# Mutating a nanobody against an IclR-type helix-turn-helix protein

The target is an HTH iclR-type domain-containing protein from Actinomycetes, possibly just one domain of it.

Target sequence: MAGNSASPGQSVSGRLLAVLDCFDVAHPALTLTEITTRADLSLSTARRLIGELVAWGGLERLPDGRHFRIGIRLWRVGSQH

Starting nanobody, numbered sequentially along the chain: QVQLVESGGGLVQAGGSLRLSCAASGSISDIVAMGWYRQAPGKQRELVAVISSAGLTLYADSVEGRSTISSDNAKNTVYLQLSSLKPEDTAVYYCNARKLDDSDDVDIDDYWGQGTQVTVSS

Predicted structure:
């Protein structure tokens, strides 16, 4: 359950999870701006966190160049679509 | 802007182990992840493992359980330990670094090393 943020300056792991929590069934793809708003982050912070997640494979940029979605690498590779 | 120097490749018997190293230099402060990809003859380059600057790791299924990616931030170096090697692991292994550019967007520049050959004999 959420709610036990104990440390000033919130850990990088906690902020990475906050970015991922922006995505749900109703919002499967979000822009940088939408993520900053939903996660309550500065642009520079969100930019770096999204970059971490994209580089790791937790998020991926869609072909339109503007939206991100949860990355395929978080799902089992054996699934075909 | 980012230079990547790989080492540790070579010829090894099946069942053996290797440790690949990749040292990054240059403009490295905005690197957000480093990793290893490999390409066998006639195949596409594929992910082997990635480690983010925050320490998150991801492994390809083909090497999960047989590989460990780690970093030494003091040396700006990433390691890939491969064990229980199979002939199917024969490939050129490339180090990759992903760096945020200077834009106001999430644009990531990829940097690649020259590659190091790993050959696993049966």
């Amino acid at each position: 359950m959420a709610g036990n943020s104990a440390s000033p300056g919130q850990s990088v792991s906690g902020r990475l999870l906050a970015v991922l929590d922006c995505f749900d069934v109703a919002h499967p793809a979000l822009t940088l701006t939408e993520i900053t708003t939903r996660a309550d982050l500065s642009l520079s912070t969100a930019r770096r966190l999204i970059g971490e997640l994209v580089a790791w494979g937790g998020l991926e940029r869609l072909p339109d160049g503007r939206h991100f979605r949860i990355g395929i690498r978080l799902w089992r590779v054996g699934s075909q679509h | 802007q980012v230079q990547l120097v790989e080492s540790g490749g070579g010829l090894v018997q099946a069942g053996g182990s290797l440790r690949l190293s990749c040292a990054a230099s240059g403009s490295i402060s905005d690197i957000v992840a480093m990793g290893w990809y490999r390409q066998a003859p006639g195949k596409q380059r594929e992910l082997v493992a990635v480690i983010s600057s925050a320490g998150l790791t991801l492994y390809a299924d083909s090497v999960e359980g047989r590989s460990t990616i780690s970093s030494d931030n003091a040396k700006n170096t990433v390691y890939l330990q491969l064990s229980s090697l199979k002939p199917e692991d024969t490939a050129v292994y490339y180090c990759n670094a992903r760096k945020l550019d200077d834009s106001d967007d999430v644009d990531i520049d990829d940097y690649w090393g020259q590659g190091t050959q790993v050959t696993v004999s049966s």

All structures and binding effects here are computed rather than measured, and they could be mistaken.

Design 1. The nanobody takes two mutations, Val32 to Tyr in CDR1 and Asp104 to Gly in CDR3. Val32 rests against the target's Gly51 and Glu52, while Asp104 only grazes its Leu32, Leu43 and Arg47. After these mutations, the predicted affinity is far lower, and the variant has no reliable pose. Tyrosine may be too large to sit against the target helix, or glycine may loosen CDR3, but the pair can't be separated. The starting design remains the current lead.

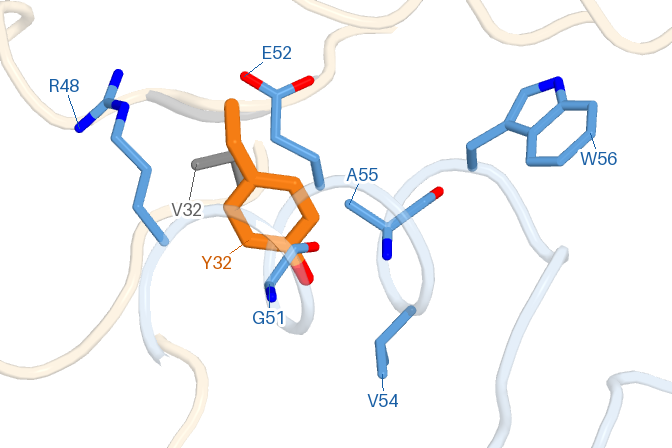
Val32 to Tyr, laid onto the earlier pose near the target's Gly51 and Glu52, with the old side chain gray, the new one orange and target residues blue. The close-ups each come from a single predicted structure, whose polar contacts are dashed; the text counts only contacts that most of the models share.

Design 2. Next is Asp105 to Gly in CDR3. The aspartate forms a salt bridge with the target's Arg61 and a backbone hydrogen bond with its Arg47. When glycine is introduced into the current lead, predicted binding is weakened. The model can't place this variant with confidence. Removing an acid from between two arginines probably costs the loop an anchor, and the mutation is dropped.

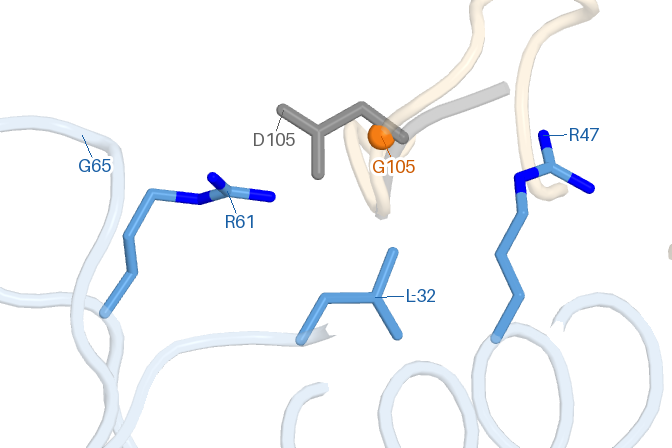
Asp105 to Gly, with the target's Arg47 and Arg61.

Design 3. Asp104 to Ala changes the neighboring residue, which only brushes the target's Leu32, Leu43 and Arg47. The computed verdict is inconsequential. Alanine makes similarly faint contact with Leu32 and Arg47, so this acid seems to contribute little. The current lead keeps Asp104.

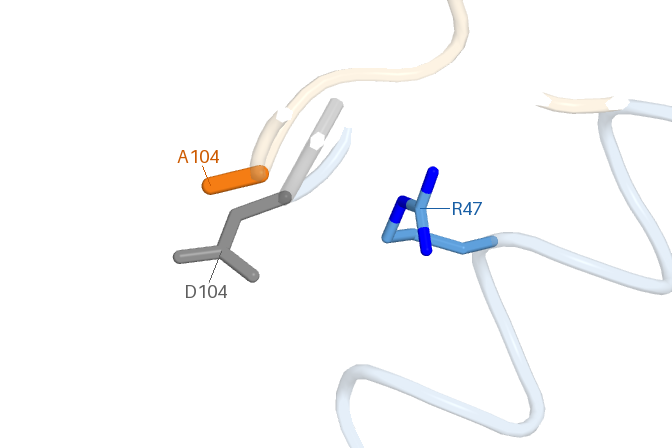
Asp104 to Ala, beside the target's Arg47.

Design 4. In CDR2, Leu56 to Ile alters a side chain that lies against the target's Trp56. The mutation is predicted to hurt binding, and no dependable pose emerges. Isoleucine is just as hydrophobic but branches closer to the backbone, which may suit the tryptophan or the loop less well. Leu56 stays.

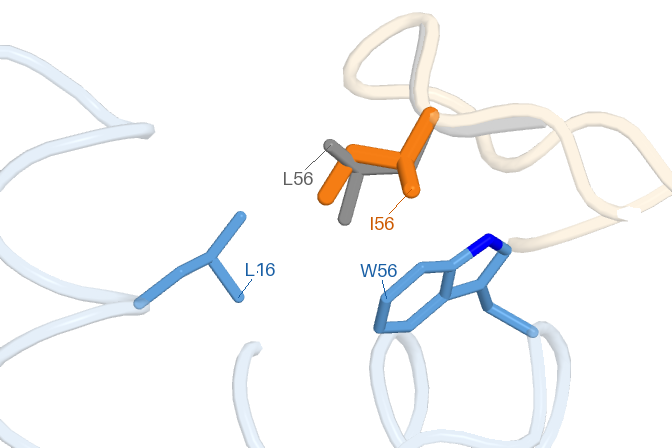
Leu56 to Ile, laid onto the earlier pose by the target's Leu16 and Trp56.

Design 5. Ser53 to Arg, also in CDR2, replaces a serine that hydrogen-bonds to the target's Glu52. Modelling suggests better binding. Arg53 makes a backbone hydrogen bond with Glu52. A positive charge near the glutamate may help, though no salt bridge appears and the contacts don't fully explain the gain. This design becomes the current lead.

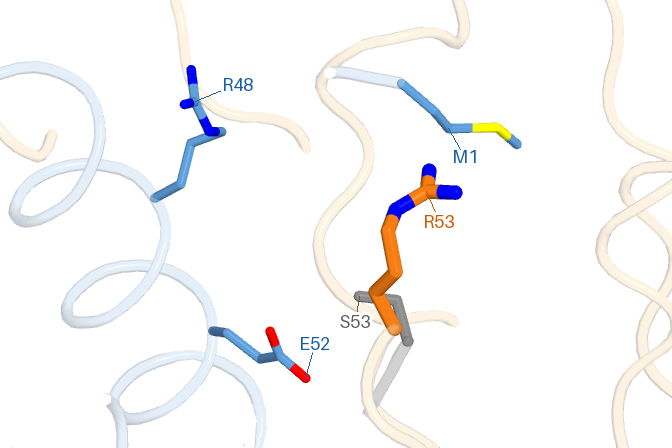
Ser53 to Arg, with the target's Met1, Arg48 and Glu52.

Design 6. Ser52 to Ile in CDR2 comes with Ile108 to Leu in CDR3. Ser52 touches and hydrogen-bonds to the target's Glu52, and Ile108 covers its Gly51, Val54 and Ala55. After both mutations, the expected affinity is higher. Ile52 gives up the hydrogen bond but contacts both Glu52 and Trp56, Leu108 sits on Gly51, and the nanobody's Arg53 now leans against Glu52. Extra nonpolar contact with the tryptophan is a plausible cause, although neither mutation can claim the credit alone. Both are carried forward.

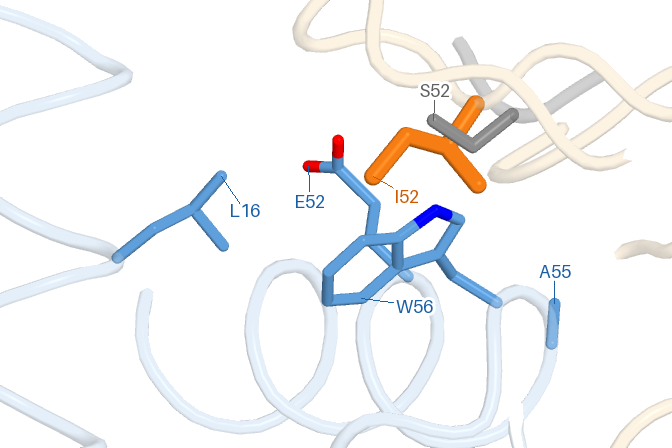
Ser52 to Ile, with the target's Leu16, Glu52, Ala55 and Trp56.

Design 7. Asp107 to Tyr changes a CDR3 residue that began in a salt bridge with the target's Arg61 but hardly reaches it in the current lead. With tyrosine in place, predicted binding is improved. The ring lies against Arg61, and over in CDR2, Ala54 picks up contact with the target's Val12. Aromatic rings pack well on arginine's flat guanidinium group, which probably offers more than a loosely engaged acid. This is the new current lead.

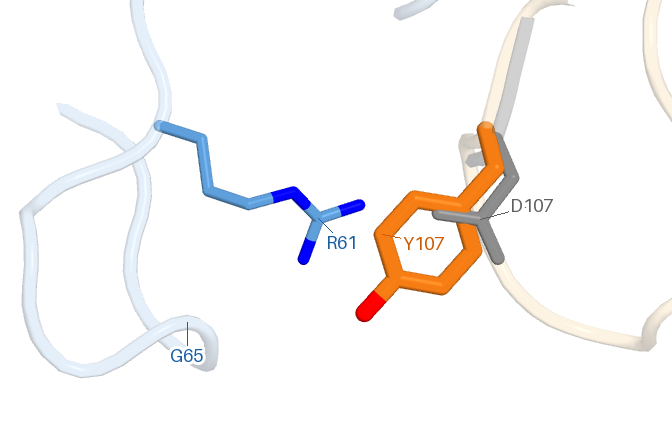
Asp107 to Tyr, with the target's Arg61 and Gly65.

Design 8. Ile52 to Leu is paired with Tyr107 to Trp. The nanobody's Ile52 contacts the target's Glu52 and Trp56, and Tyr107 contacts its Arg61. The predicted verdict is strongly detrimental. Both new residues keep the same partners, but the nanobody's Leu56 loses contact with Trp56, and its Thr57 loses a backbone hydrogen bond to that tryptophan. Leucine's different shape may displace CDR2, or the larger ring at 107 may shift the whole nanobody. Neither mutation is kept.

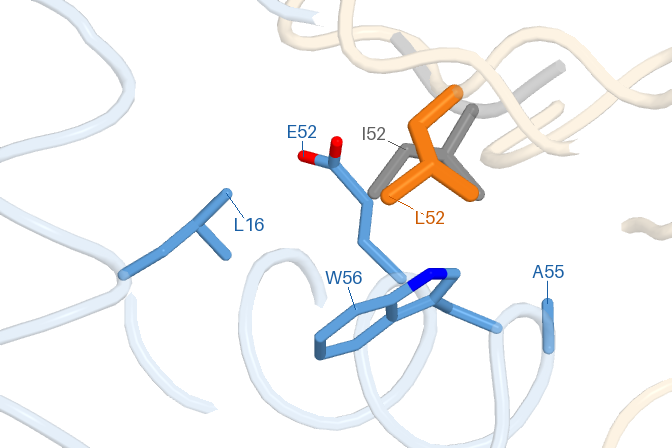
Ile52 to Leu, with the target's Leu16, Glu52, Ala55 and Trp56.

Design 9. Asp105 to Lys reverses the charge of the CDR3 residue that bonds to the target's Arg47 and Arg61. The swap hurts binding in the model. Lys105 makes a backbone hydrogen bond with Arg61, but the salt bridge is gone, as is the one between the nanobody's Asp101 and Arg47. In CDR2, Ala54 and Leu58 slip off the target's Val12 and Trp56. Since glycine also fares worse here, the negative charge itself probably matters. Asp105 stays.

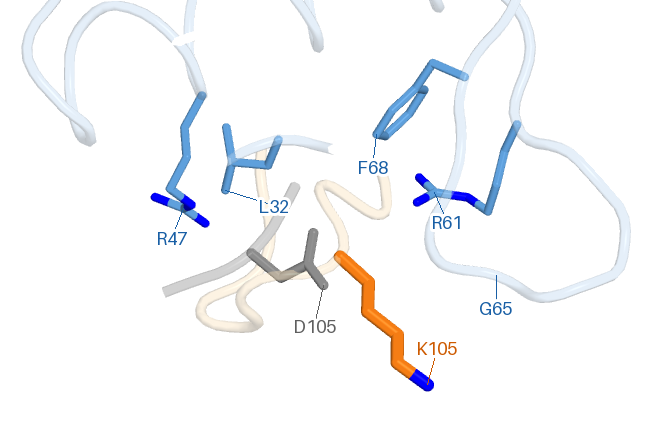
Asp105 to Lys, with the target's Arg47, Arg61 and Phe68.

Design 10. Ile52 to Thr puts a hydroxyl on the CDR2 side chain that rests on the target's Glu52 and Trp56. The calculation suggests unchanged binding. Threonine keeps both contacts and adds a hydrogen bond to Glu52. In CDR1, Ser29 gains a backbone hydrogen bond and Asp30 a salt bridge, both with the target's Arg48, while Ala54 in CDR2 loses touch with its Leu16. Threonine branches like isoleucine, so shape may count for more than polarity here. The current lead keeps Ile52.

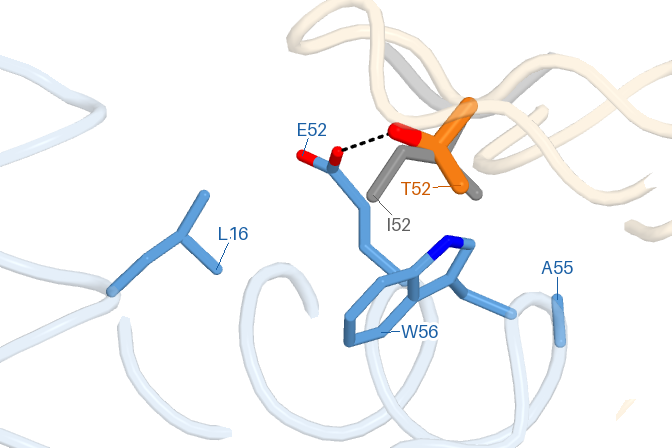
Ile52 to Thr, with the target's Leu16, Glu52, Ala55 and Trp56.

Design 11. Val32 to Arg changes the CDR1 residue that now nestles against the target's Arg48, Gly51 and Glu52. After this mutation, the computed affinity is much lower, with no trustworthy pose. Glycine lets a partner come very close to the helix, and a long, charged side chain probably can't fit where valine does. Val32 is retained.

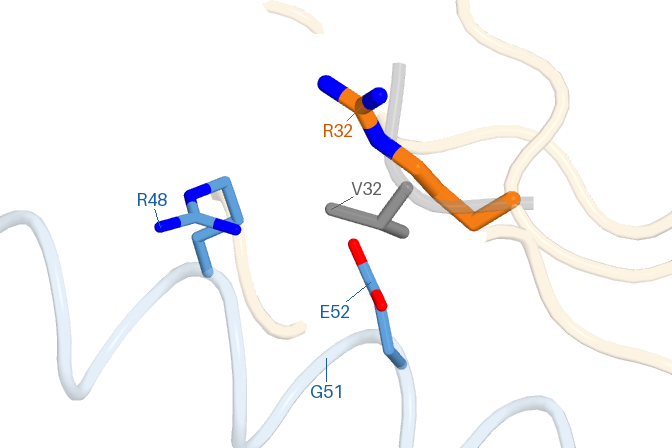
Val32 to Arg, with the target's Arg48, Gly51 and Glu52.

Design 12. Thr57 to Trp alters a CDR2 residue that makes a backbone hydrogen bond with the target's Trp56. When it is introduced into the current lead, modelled binding is weakened. The hydrogen bond survives, but the nanobody's Ala54 and Leu58 lose contact with the target's Val12 and Trp56. The bulky ring seems to unsettle the loop without adding a contact of its own, so it is left out.

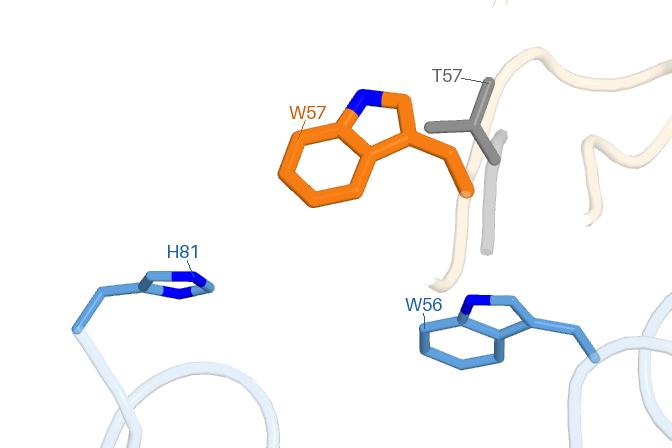
Thr57 to Trp, with the target's Trp56 and His81.

Design 13. CDR3 takes Ser103 to Trp and Tyr107 to Asp. Ser103 has a backbone hydrogen bond with the target's Arg47, and Tyr107 lies against its Arg61. The computed verdict is detrimental. Trp103 preserves the hydrogen bond, and Asp107 forms a salt bridge with Arg61. The drop fits the preference for tyrosine in design 7, even over an ion pair, though the tryptophan could share the blame. The current lead is unchanged.

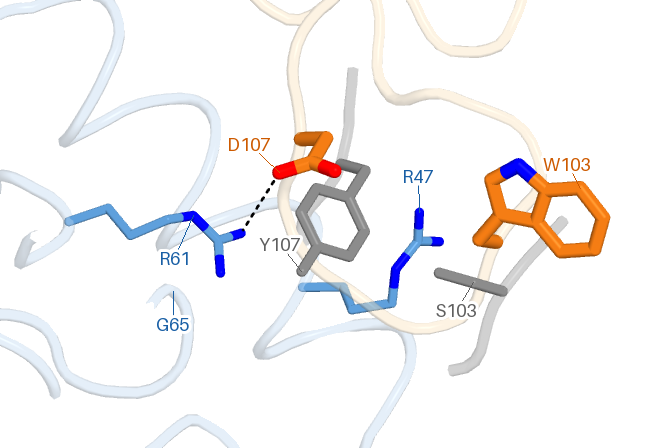
Tyr107 to Asp and Ser103 to Trp, with the target's Arg47, Arg61 and Gly65.

Design 14. Leu58 to Tyr enlarges a CDR2 side chain that touches the target's Trp56 and Arg73. In the prediction, this neither helps nor hurts binding. Tyr58 contacts Arg73 but not Trp56, and the nanobody's Ala54 leaves the target's Val12. A ring against the arginine may make up for those losses. Leu58 stays.

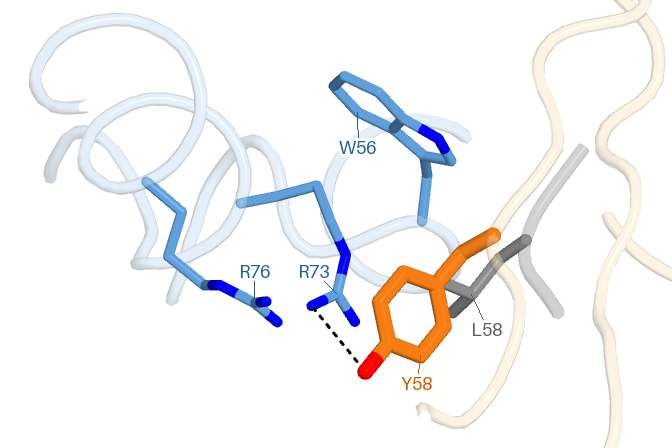
Leu58 to Tyr, with the target's Trp56, Arg73 and Arg76.

Design 15. Val32 to Pro in CDR1 is combined with Arg98 to Tyr in CDR3. Val32 sits on the target's Arg48, Gly51 and Glu52, while Arg98 barely reaches its Ala55. Modelling suggests far poorer binding and finds no convincing pose. Proline may distort CDR1, and every design that replaces Val32 falls sharply, but Tyr98 could also contribute. Both mutations are discarded.

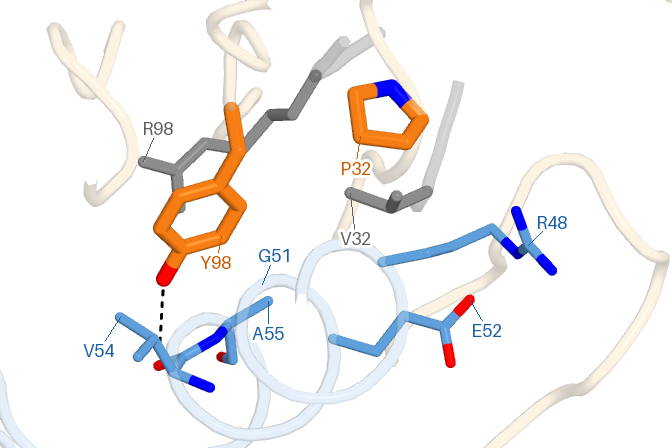
Val32 to Pro and Arg98 to Tyr, with the target's Arg48, Gly51, Glu52 and Ala55.

Design 16. Asp101 to Trp replaces a CDR3 acid that holds the target's Arg47 through a salt bridge and a backbone hydrogen bond. After the mutation, the predicted affinity is lower. Only the hydrogen bond remains, and the nanobody's Leu58 loses contact with the target's Trp56. The missing ion pair is the likely cost, and Asp101 is kept.

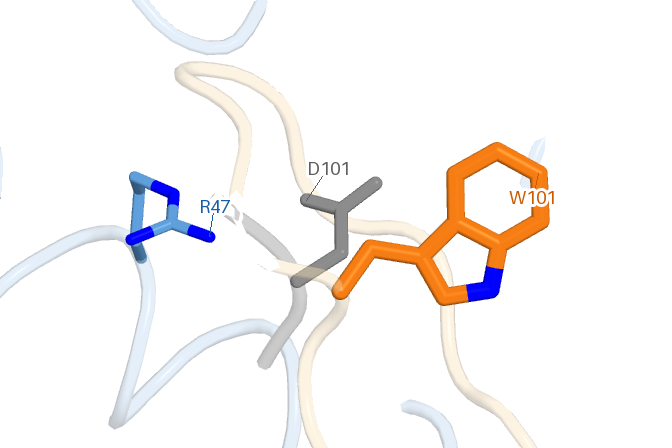
Asp101 to Trp, beside the target's Arg47.

Design 17. CDR2 takes Arg53 to Ser and Leu56 to Phe. Arg53 leans on the target's Glu52 and shares a backbone hydrogen bond with it, while Leu56 rests on its Trp56. With both introduced, predicted binding is left essentially unchanged. Ser53 only skims the target's Arg48 and Glu52, Phe56 reaches its Leu16 as well as Trp56, and Ser29 in CDR1 gains a backbone hydrogen bond with Arg48. The wider contact of phenylalanine may offset the loss of arginine, but it isn't tested alone. The current lead stands.

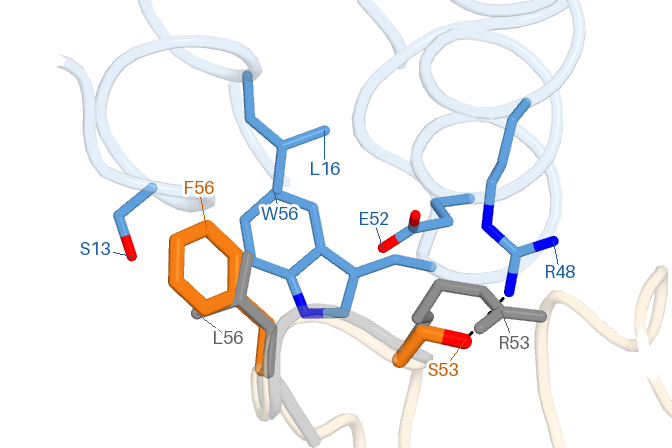
Leu56 to Phe and Arg53 to Ser, with the target's Leu16, Arg48, Glu52 and Trp56.

The best overall is design 7, which carries Ser52 to Ile, Ser53 to Arg, Asp107 to Tyr and Ile108 to Leu. It is predicted to bind far better than the starting nanobody, with moderate confidence in the modelled interface.

Final sequence: QVQLVESGGGLVQAGGSLRLSCAASGSISDIVAMGWYRQAPGKQRELVAVIIRAGLTLYADSVEGRSTISSDNAKNTVYLQLSSLKPEDTAVYYCNARKLDDSDDVYLDDYWGQGTQVTVSS

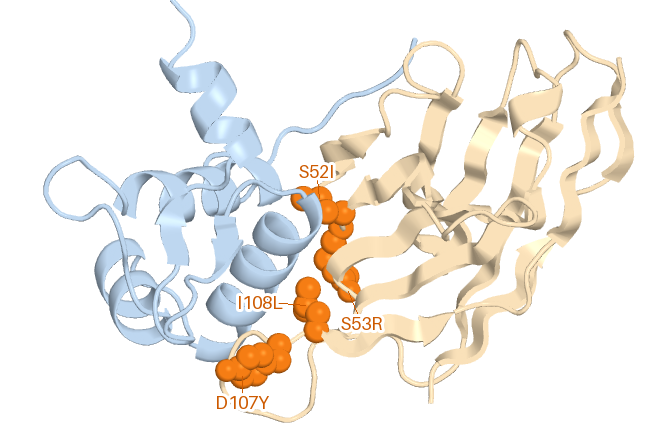
The final complex, with the target pale blue, the nanobody pale orange and the side chains that differ from the start as orange spheres.

So what does this target want? Around its Arg47 and Arg61, the predictions favor acids at nanobody positions 101 and 105 and a tyrosine at 107. Val106, never mutated, fills the nonpolar space by the target's Leu32, Ile50 and Phe68, while position 104 accepts alanine. Along the helix bearing the target's Gly51 and Glu52, the predictions favor a compact valine at nanobody position 32 and arginine at 53, with Leu108 lying over the glycine.

Around the target's Trp56, the favored nanobody residues are isoleucine or threonine at 52, leucine or possibly phenylalanine at 56, threonine at 57, and leucine or tyrosine at 58. The predictions argue against replacing Val32, removing the acids at 101 or 105, putting isoleucine at 56 or tryptophan at 57, and combining Leu52 with Trp107.